# Binding a YHYH domain-containing protein from Bacillales

A phenylalanine on an exposed strand marks this site on the target, a YHYH domain-containing protein from Bacillales. The starting binder, an 81-residue miniprotein, laid its β-sheet against that strand and the nearby loops. All structures here were modeled, and every effect on binding is a prediction drawn from them, not a measurement.

Target sequence: MPVPGNWWEQPRVHTHGFAVPSTIEENHQHLVNGFTKPVNGSSYDRHTHFYNGLTSFEREHYHRYYGETGPAIPLADGSHYHGVSGRVYYNYTSPLPIVFGGVVYSNVERPRHDHKYEGRTGSPLGFYPPNY

Starting binder: QSHHMRIVYDPKYDNVYIFFGGFTMQLKRNPKLSKKIAVAGIEDEKGNFMIMEIKAPDKFTRKNVVKIFKELLKFFKKLFQ

Each candidate carried edits to the working design, the best binder up to that point, and was compared with it.

## The target's Phe35 strand and nearby loops

The first candidate was Tyr17Asn. On the binder's second strand, Tyr17 had hydrogen-bonded to the backbone of target Asn33 and rested against Gly34 and Phe35. Predicted affinity increased sharply, and the edit was kept. Asn17 still touched Phe35, while the binder shifted and made new contacts with target Tyr62 and Phe100. The smaller side chain probably let the sheet settle more favorably.

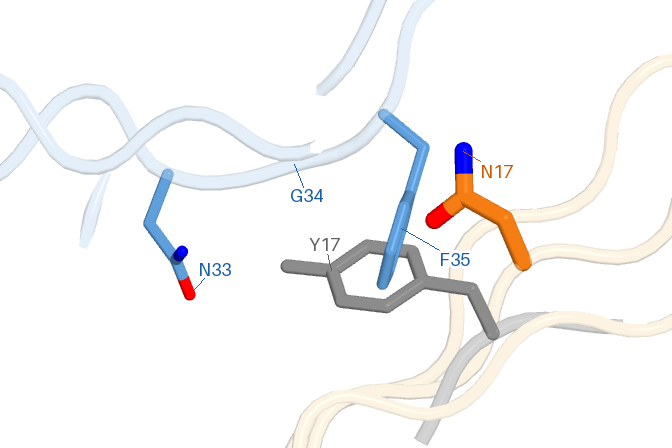
Tyr17Asn beside target Asn33, Gly34 and Phe35, with the old side chain gray, the new one orange and target residues blue. The close-ups each come from a single predicted structure, whose polar contacts are dashed; the description keeps to bonds found in a majority of the models.

Val8Phe + Gly41Leu changed the first and fourth strands, where Val8 had touched target Phe35 and Gly41 had only grazed Leu54. The pair was predicted to improve binding and joined the working design. Phe8 reached target Thr15, Phe35, Leu125 and Gly126, and Leu41 covered Gly53 and Leu54. Added nonpolar packing likely helped, though neither edit was made alone.

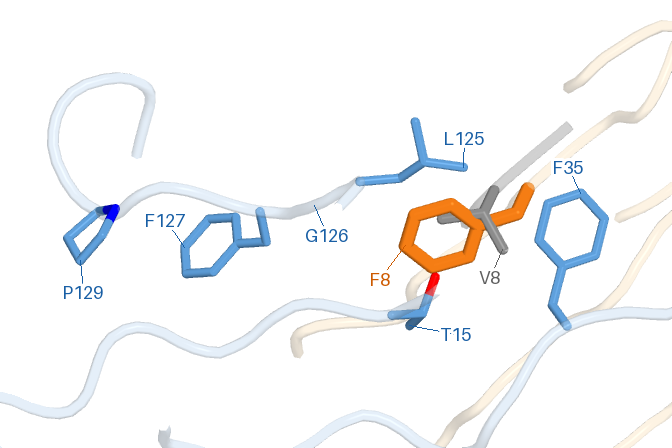
Val8Phe among target Thr15, Phe35, Leu125, Gly126, Phe127 and Pro129.

Phe8Leu + Lys32Glu replaced that new ring and a loop lysine that touched target Phe57 and formed a salt bridge with Glu58. Predicted affinity held steady, and neither edit was kept. Leu8 touched only Phe35, while Glu32 hydrogen-bonded to the target backbone at Arg59 and Glu60, perhaps making up for the lost bridge.

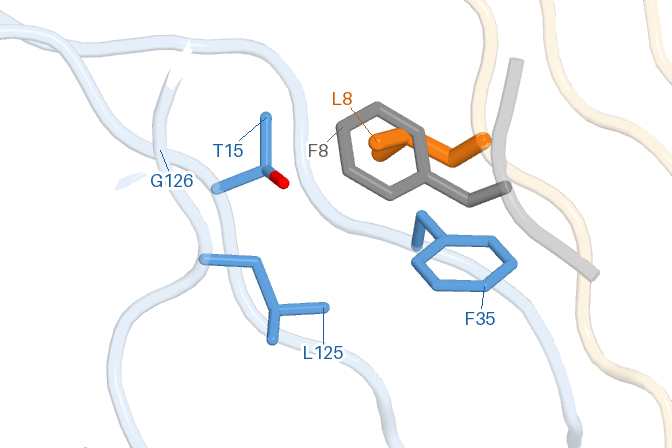
Phe8Leu with target Thr15, Phe35, Leu125 and Gly126.

In Asn15Val + Leu33Lys, second-strand Asn15 had been skimming target Asn33, Gly34 and Phe35, and the loop residue Leu33 had no lasting target contact. Predicted affinity increased, so both were carried forward. Val15 remained at the margin, while Lys33 lay against target Phe57. That contact, or valine's preference for strands, could account for the gain.

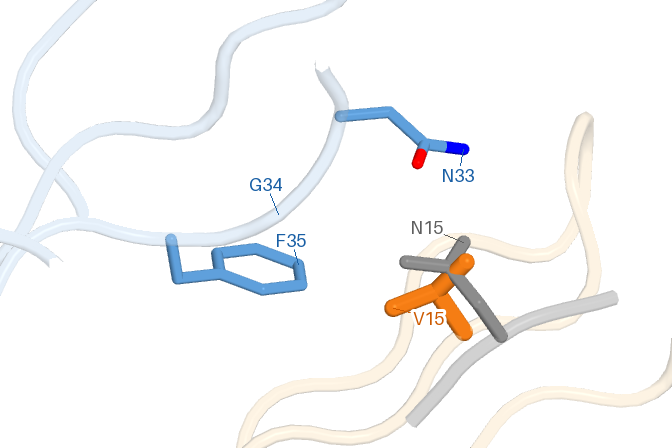
Asn15Val near target Asn33, Gly34 and Phe35.

Asn17Arg altered a residue that by now both touched target Phe35 and hydrogen-bonded to its backbone. It was predicted to impair binding severely and was dropped. Arg17 still touched Phe35 but bonded to target Asn52 instead, and binder Phe19 lost its contacts with Phe35 and Thr36. Like the original tyrosine, arginine seemed too large for this position.

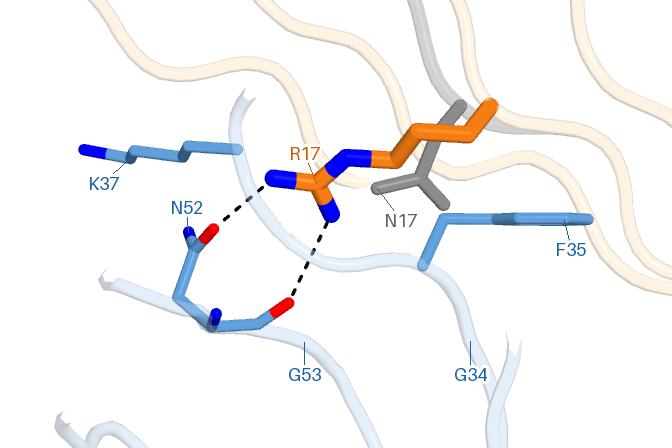
Asn17Arg with target Gly34, Phe35, Lys37, Asn52 and Gly53.

Arg6Leu + Phe8Val shortened two first-strand residues. Arg6 had lain against target Val13 and Pro38, and Phe8 against Thr15, Phe35, Leu125 and Gly126. Predicted affinity was essentially unchanged, and the working design stayed. Leu6 retained only Pro38, and Val8 only Phe35. This tolerance hinted that Leu41 had supplied much of the earlier gain from Val8Phe + Gly41Leu.

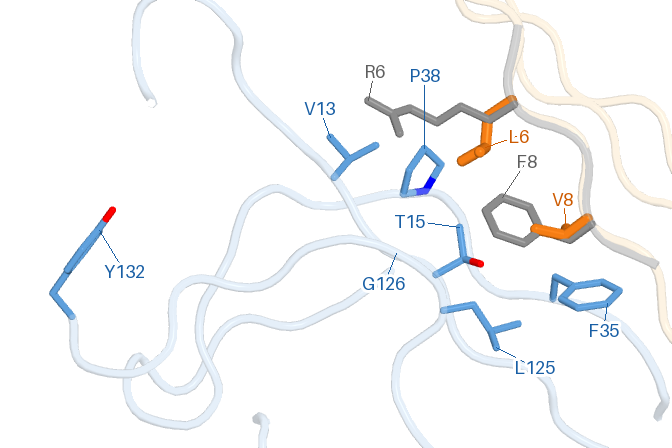
Arg6Leu and Phe8Val near target Val13, Thr15, Phe35, Pro38 and Leu125.

## Around target Leu54 and Phe100

Third-strand Lys28 had hydrogen-bonded to target Asn33 and the Leu54 backbone, and Leu79 in the binder's helix had touched Phe100. Lys28Ile + Leu79Ile left predicted affinity about level and was not adopted. The binder shifted, with Ile28 against Leu54 and Ile79 still on Phe100. Nonpolar packing, along with new contacts from binder Asp10 and Tyr13 to Asn33, may have offset the lost bonds.

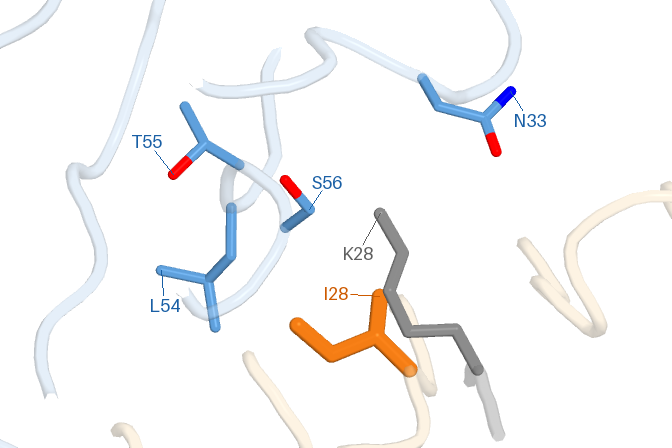
Lys28Ile beside target Asn33, Leu54, Thr55 and Ser56.

Ile51Lys + Glu53Arg edited the fifth strand, where Ile51 had packed against target Leu54 and Val103, and Glu53 had scarcely reached Tyr62. Predicted affinity decreased steeply, and the candidate was discarded. The model could not place this binder reliably, so its contacts were unknown. Putting a charge in a hydrophobic patch was a plausible cause, but Arg53 may also have contributed.

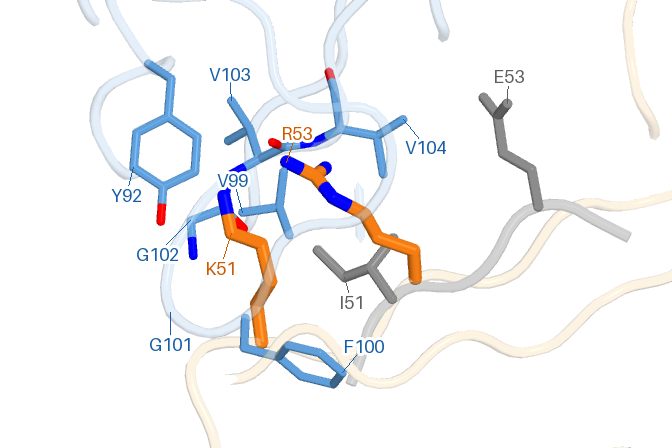
Ile51Lys and Glu53Arg, laid onto the working design's pose, near target Tyr92, Phe100 and Val103.

Met5Arg + Lys28Ala combined a loop position that had no stable target contact with the lysine bonded to target Asn33 and Leu54. The pair was predicted to impair binding and was set aside. The binder moved, Arg5 met target Gly126 and Phe127, and Ala28 made no lasting contact. Alanine offered neither lysine's bonds nor isoleucine's packing, which may explain the loss, although Arg5 could share the blame.

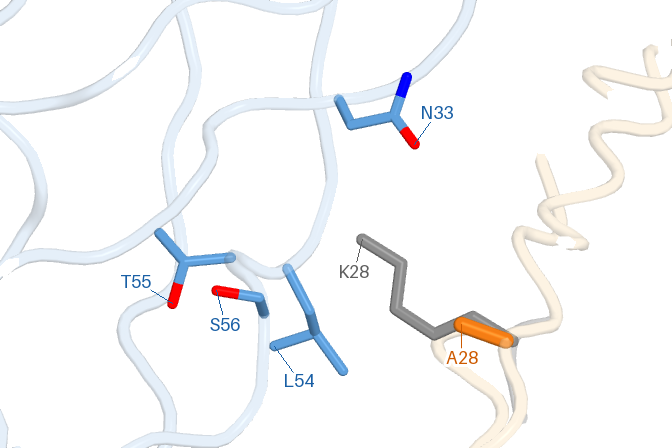
Lys28Ala with target Asn33, Leu54, Thr55 and Ser56.

## The edges of the interface

Arg6Asn + Thr24Ile replaced the arginine on target Val13 and Pro38 and a third-strand threonine that touched Lys37 and hydrogen-bonded to Asn52. Predicted affinity decreased, and both edits were left behind. Asn6 hardly reached its neighbors, and Ile24 touched Asn52 without bonding to it. Losing either the packing at binder position 6 or the threonine's hydroxyl could have been responsible.

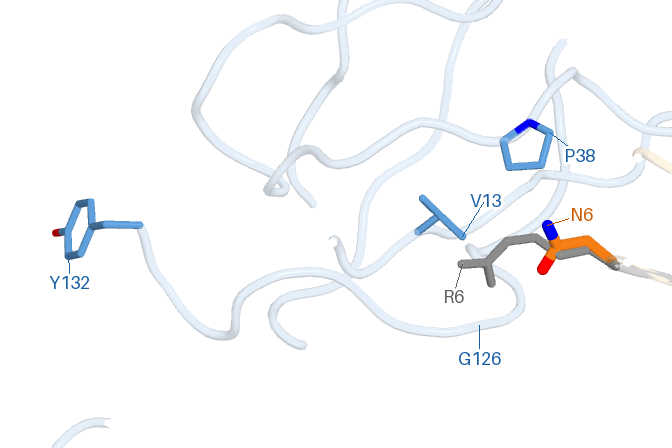
Arg6Asn near target Val13, Pro38, Gly126 and Tyr132.

Phe49Trp enlarged a fifth-strand ring that lay against target Arg64. It was predicted neither to improve nor to impair binding, so phenylalanine stayed. Trp49 kept Arg64 and added target Tyr92. Either ring can lie flat against an arginine, and the extra reach apparently added little.

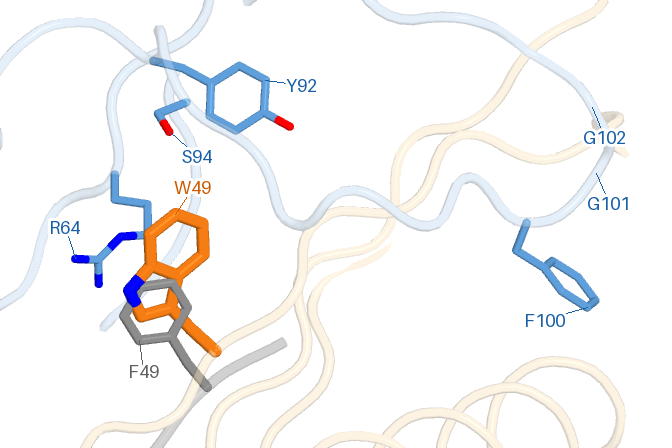
Phe49Trp with target Arg64, Tyr92, Ser94 and Phe100.

Phe8Ile + Lys32Asn removed the ring spanning target Thr15, Phe35, Leu125 and Gly126, together with the lysine paired with Glu58. Predicted affinity decreased, and the candidate was rejected. Ile8 touched only Phe35, and Asn32 hydrogen-bonded to Glu58 and the Phe57 backbone. Binder Asn17 and Gln26 lost bonds to the backbone of the Phe35 strand. Other replacements at both edited positions had been tolerated, so the cause remained unclear.

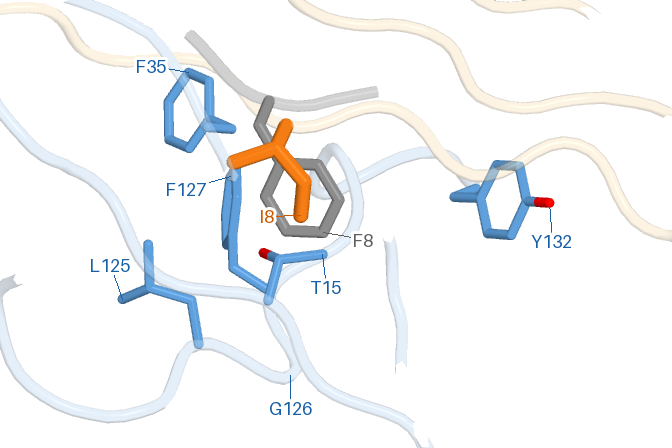
Phe8Ile among target Thr15, Phe35, Leu125, Gly126, Phe127 and Tyr132.

For Ile7Met + Asn30Asp, first-strand Ile7 had made no persistent target contact, and the loop residue Asn30 had touched target Phe57. Predicted affinity stayed about the same, and neither edit was taken up. Met7 also stayed clear of the target, and Asp30 kept Phe57, probably because aspartate and asparagine are so alike in shape.

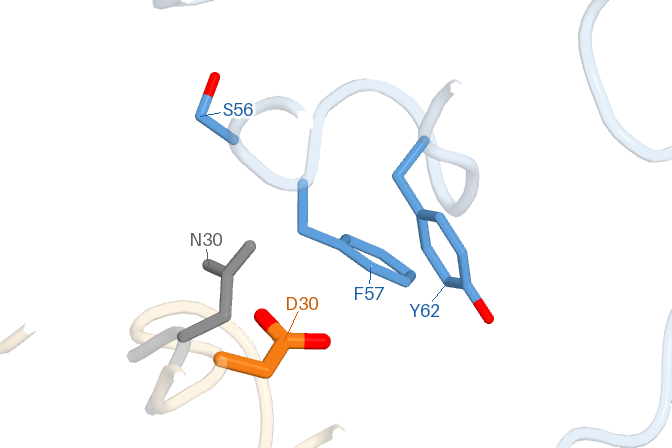
Asn30Asp beside target Ser56, Phe57 and Tyr62.

Phe8Leu on its own replaced the ring contacting target Thr15, Phe35, Leu125 and Gly126. There was no real change in predicted affinity, and Phe8 remained. Leu8 again touched only Phe35, suggesting that the ring's other contacts were dispensable.

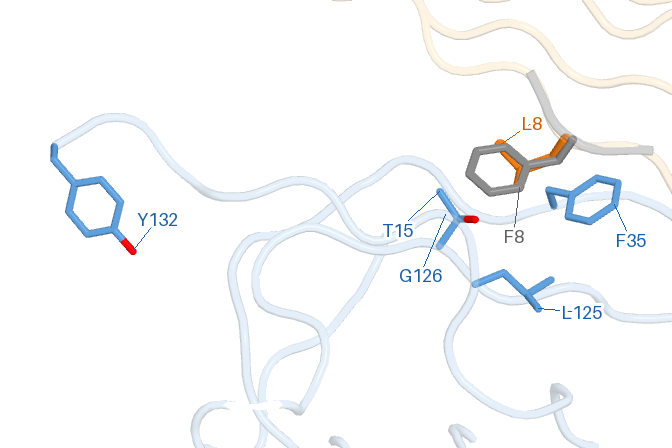
Phe8Leu near target Thr15, Phe35, Leu125, Gly126 and Tyr132.

Arg62Asp reversed a charge on the binder's helix, at a position without regular target contact. The edit was predicted to be neutral for binding and was not retained. Asp62 also stayed off the target, which likely explained the indifference.

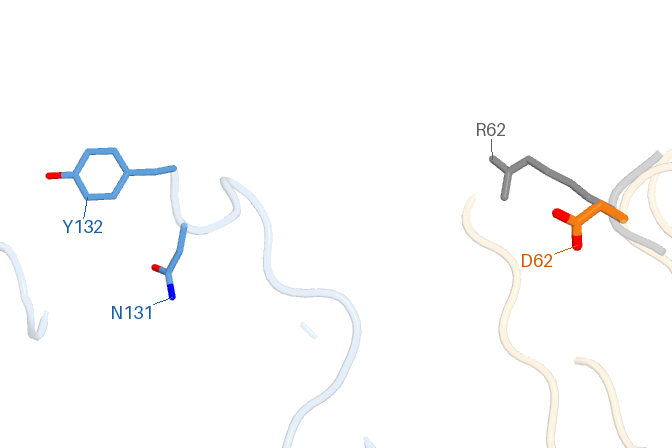
Arg62Asp with target Asn131 and Tyr132.

## The binder's aromatic contacts

Tyr13Leu + Phe49Thr removed two rings: Tyr13 had reached from a loop to target Ala19 and Leu31, and Phe49 had covered Arg64. The combination was predicted to impair binding and went no further. Leu13 touched Leu31 and Asn33, and Thr49 hydrogen-bonded to Arg64, while binder Thr24 lost its contacts with Lys37 and Asn52. Broad rings may suit these surfaces better, though the two effects could not be separated.

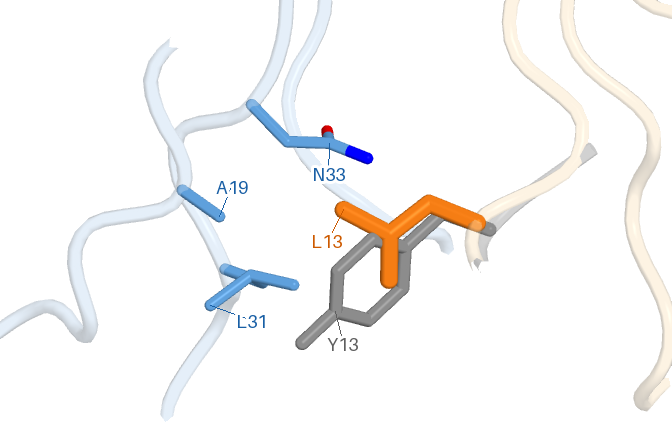
Tyr13Leu beside target Ala19, Leu31 and Asn33.

In Phe19Leu + Lys33Ile, second-strand Phe19 had been nestled among target Thr15, Phe35, Thr36, Lys37 and Pro38, and Lys33 had touched Phe57. A large decrease in predicted affinity followed, and the pair was dropped. The binder shifted and Leu19 held only Pro38, whereas Ile33 still met Phe57. The lost ring was the likelier cause, although it was not changed alone.

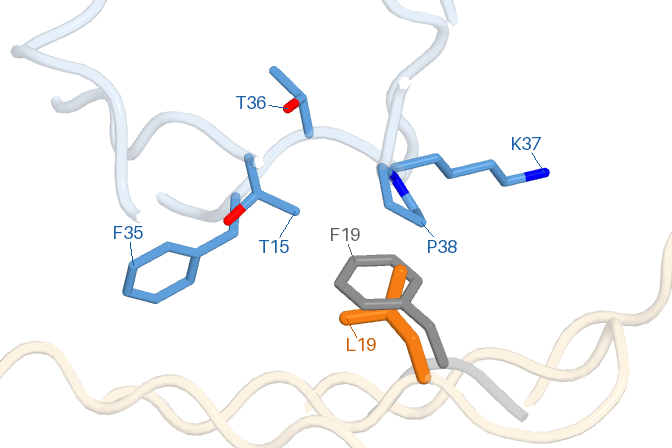
Phe19Leu with target Thr15, Phe35, Thr36, Lys37 and Pro38.

Phe8Leu + Leu79Phe exchanged the ring on target Phe35 and its neighbors for leucine, and did the reverse at the helix position touching Phe100. Predicted affinity was comparable, leaving the working design in place. Leu8 kept only Phe35, and Phe79 had no sustained target contact, so the helix's contact with Phe100 appeared to matter little.

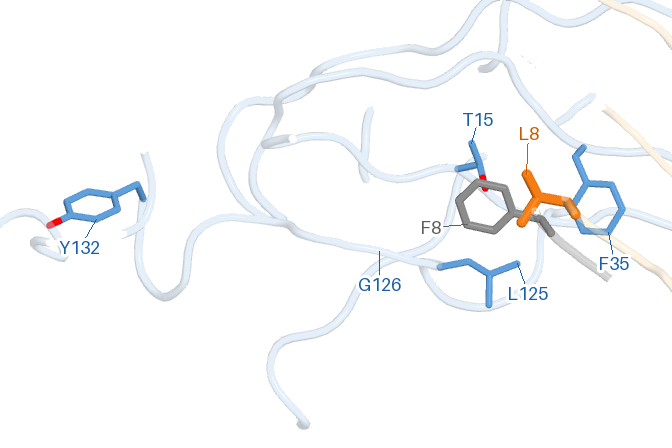
Phe8Leu alongside target Thr15, Phe35, Leu125, Gly126 and Tyr132.

## The resulting interface

The best design overall was the fourth candidate, carrying Val8Phe + Asn15Val + Tyr17Asn + Leu33Lys + Gly41Leu. Its interface was modeled with confidence, and its predicted affinity was far above that of the starting binder.

Final binder: QSHHMRIFYDPKYDVVNIFFGGFTMQLKRNPKKSKKIAVALIEDEKGNFMIMEIKAPDKFTRKNVVKIFKELLKFFKKLFQ

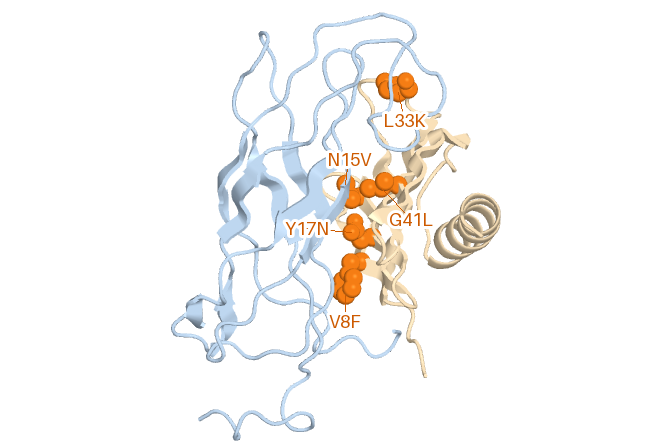
The final complex, with the target pale blue, the binder pale orange and side chains that differ from the start as orange spheres.

The predictions favored a sheet fitted closely to the target's Phe35 strand. The clearest preference was at binder position 17, where compact, polar asparagine far outperformed tyrosine and arginine. Evidence from paired edits supported phenylalanine at 19 against target Phe35 through Pro38, and hydrophobic side chains at 41 and 51 over Leu54. Binder position 8 accepted phenylalanine, leucine or valine against Phe35.

More tentatively, the models favored a side chain at binder position 28 able to bond to or pack against target Leu54, threonine at 24 by Asn52, and aromatic rings at 13 and 49, against Leu31 and Arg64 respectively. Valine at 15 and lysine at 33 helped as a pair. The predictions argued against bulk at 17, positive charges introduced together at 51 and 53, and trimming the ring at 19.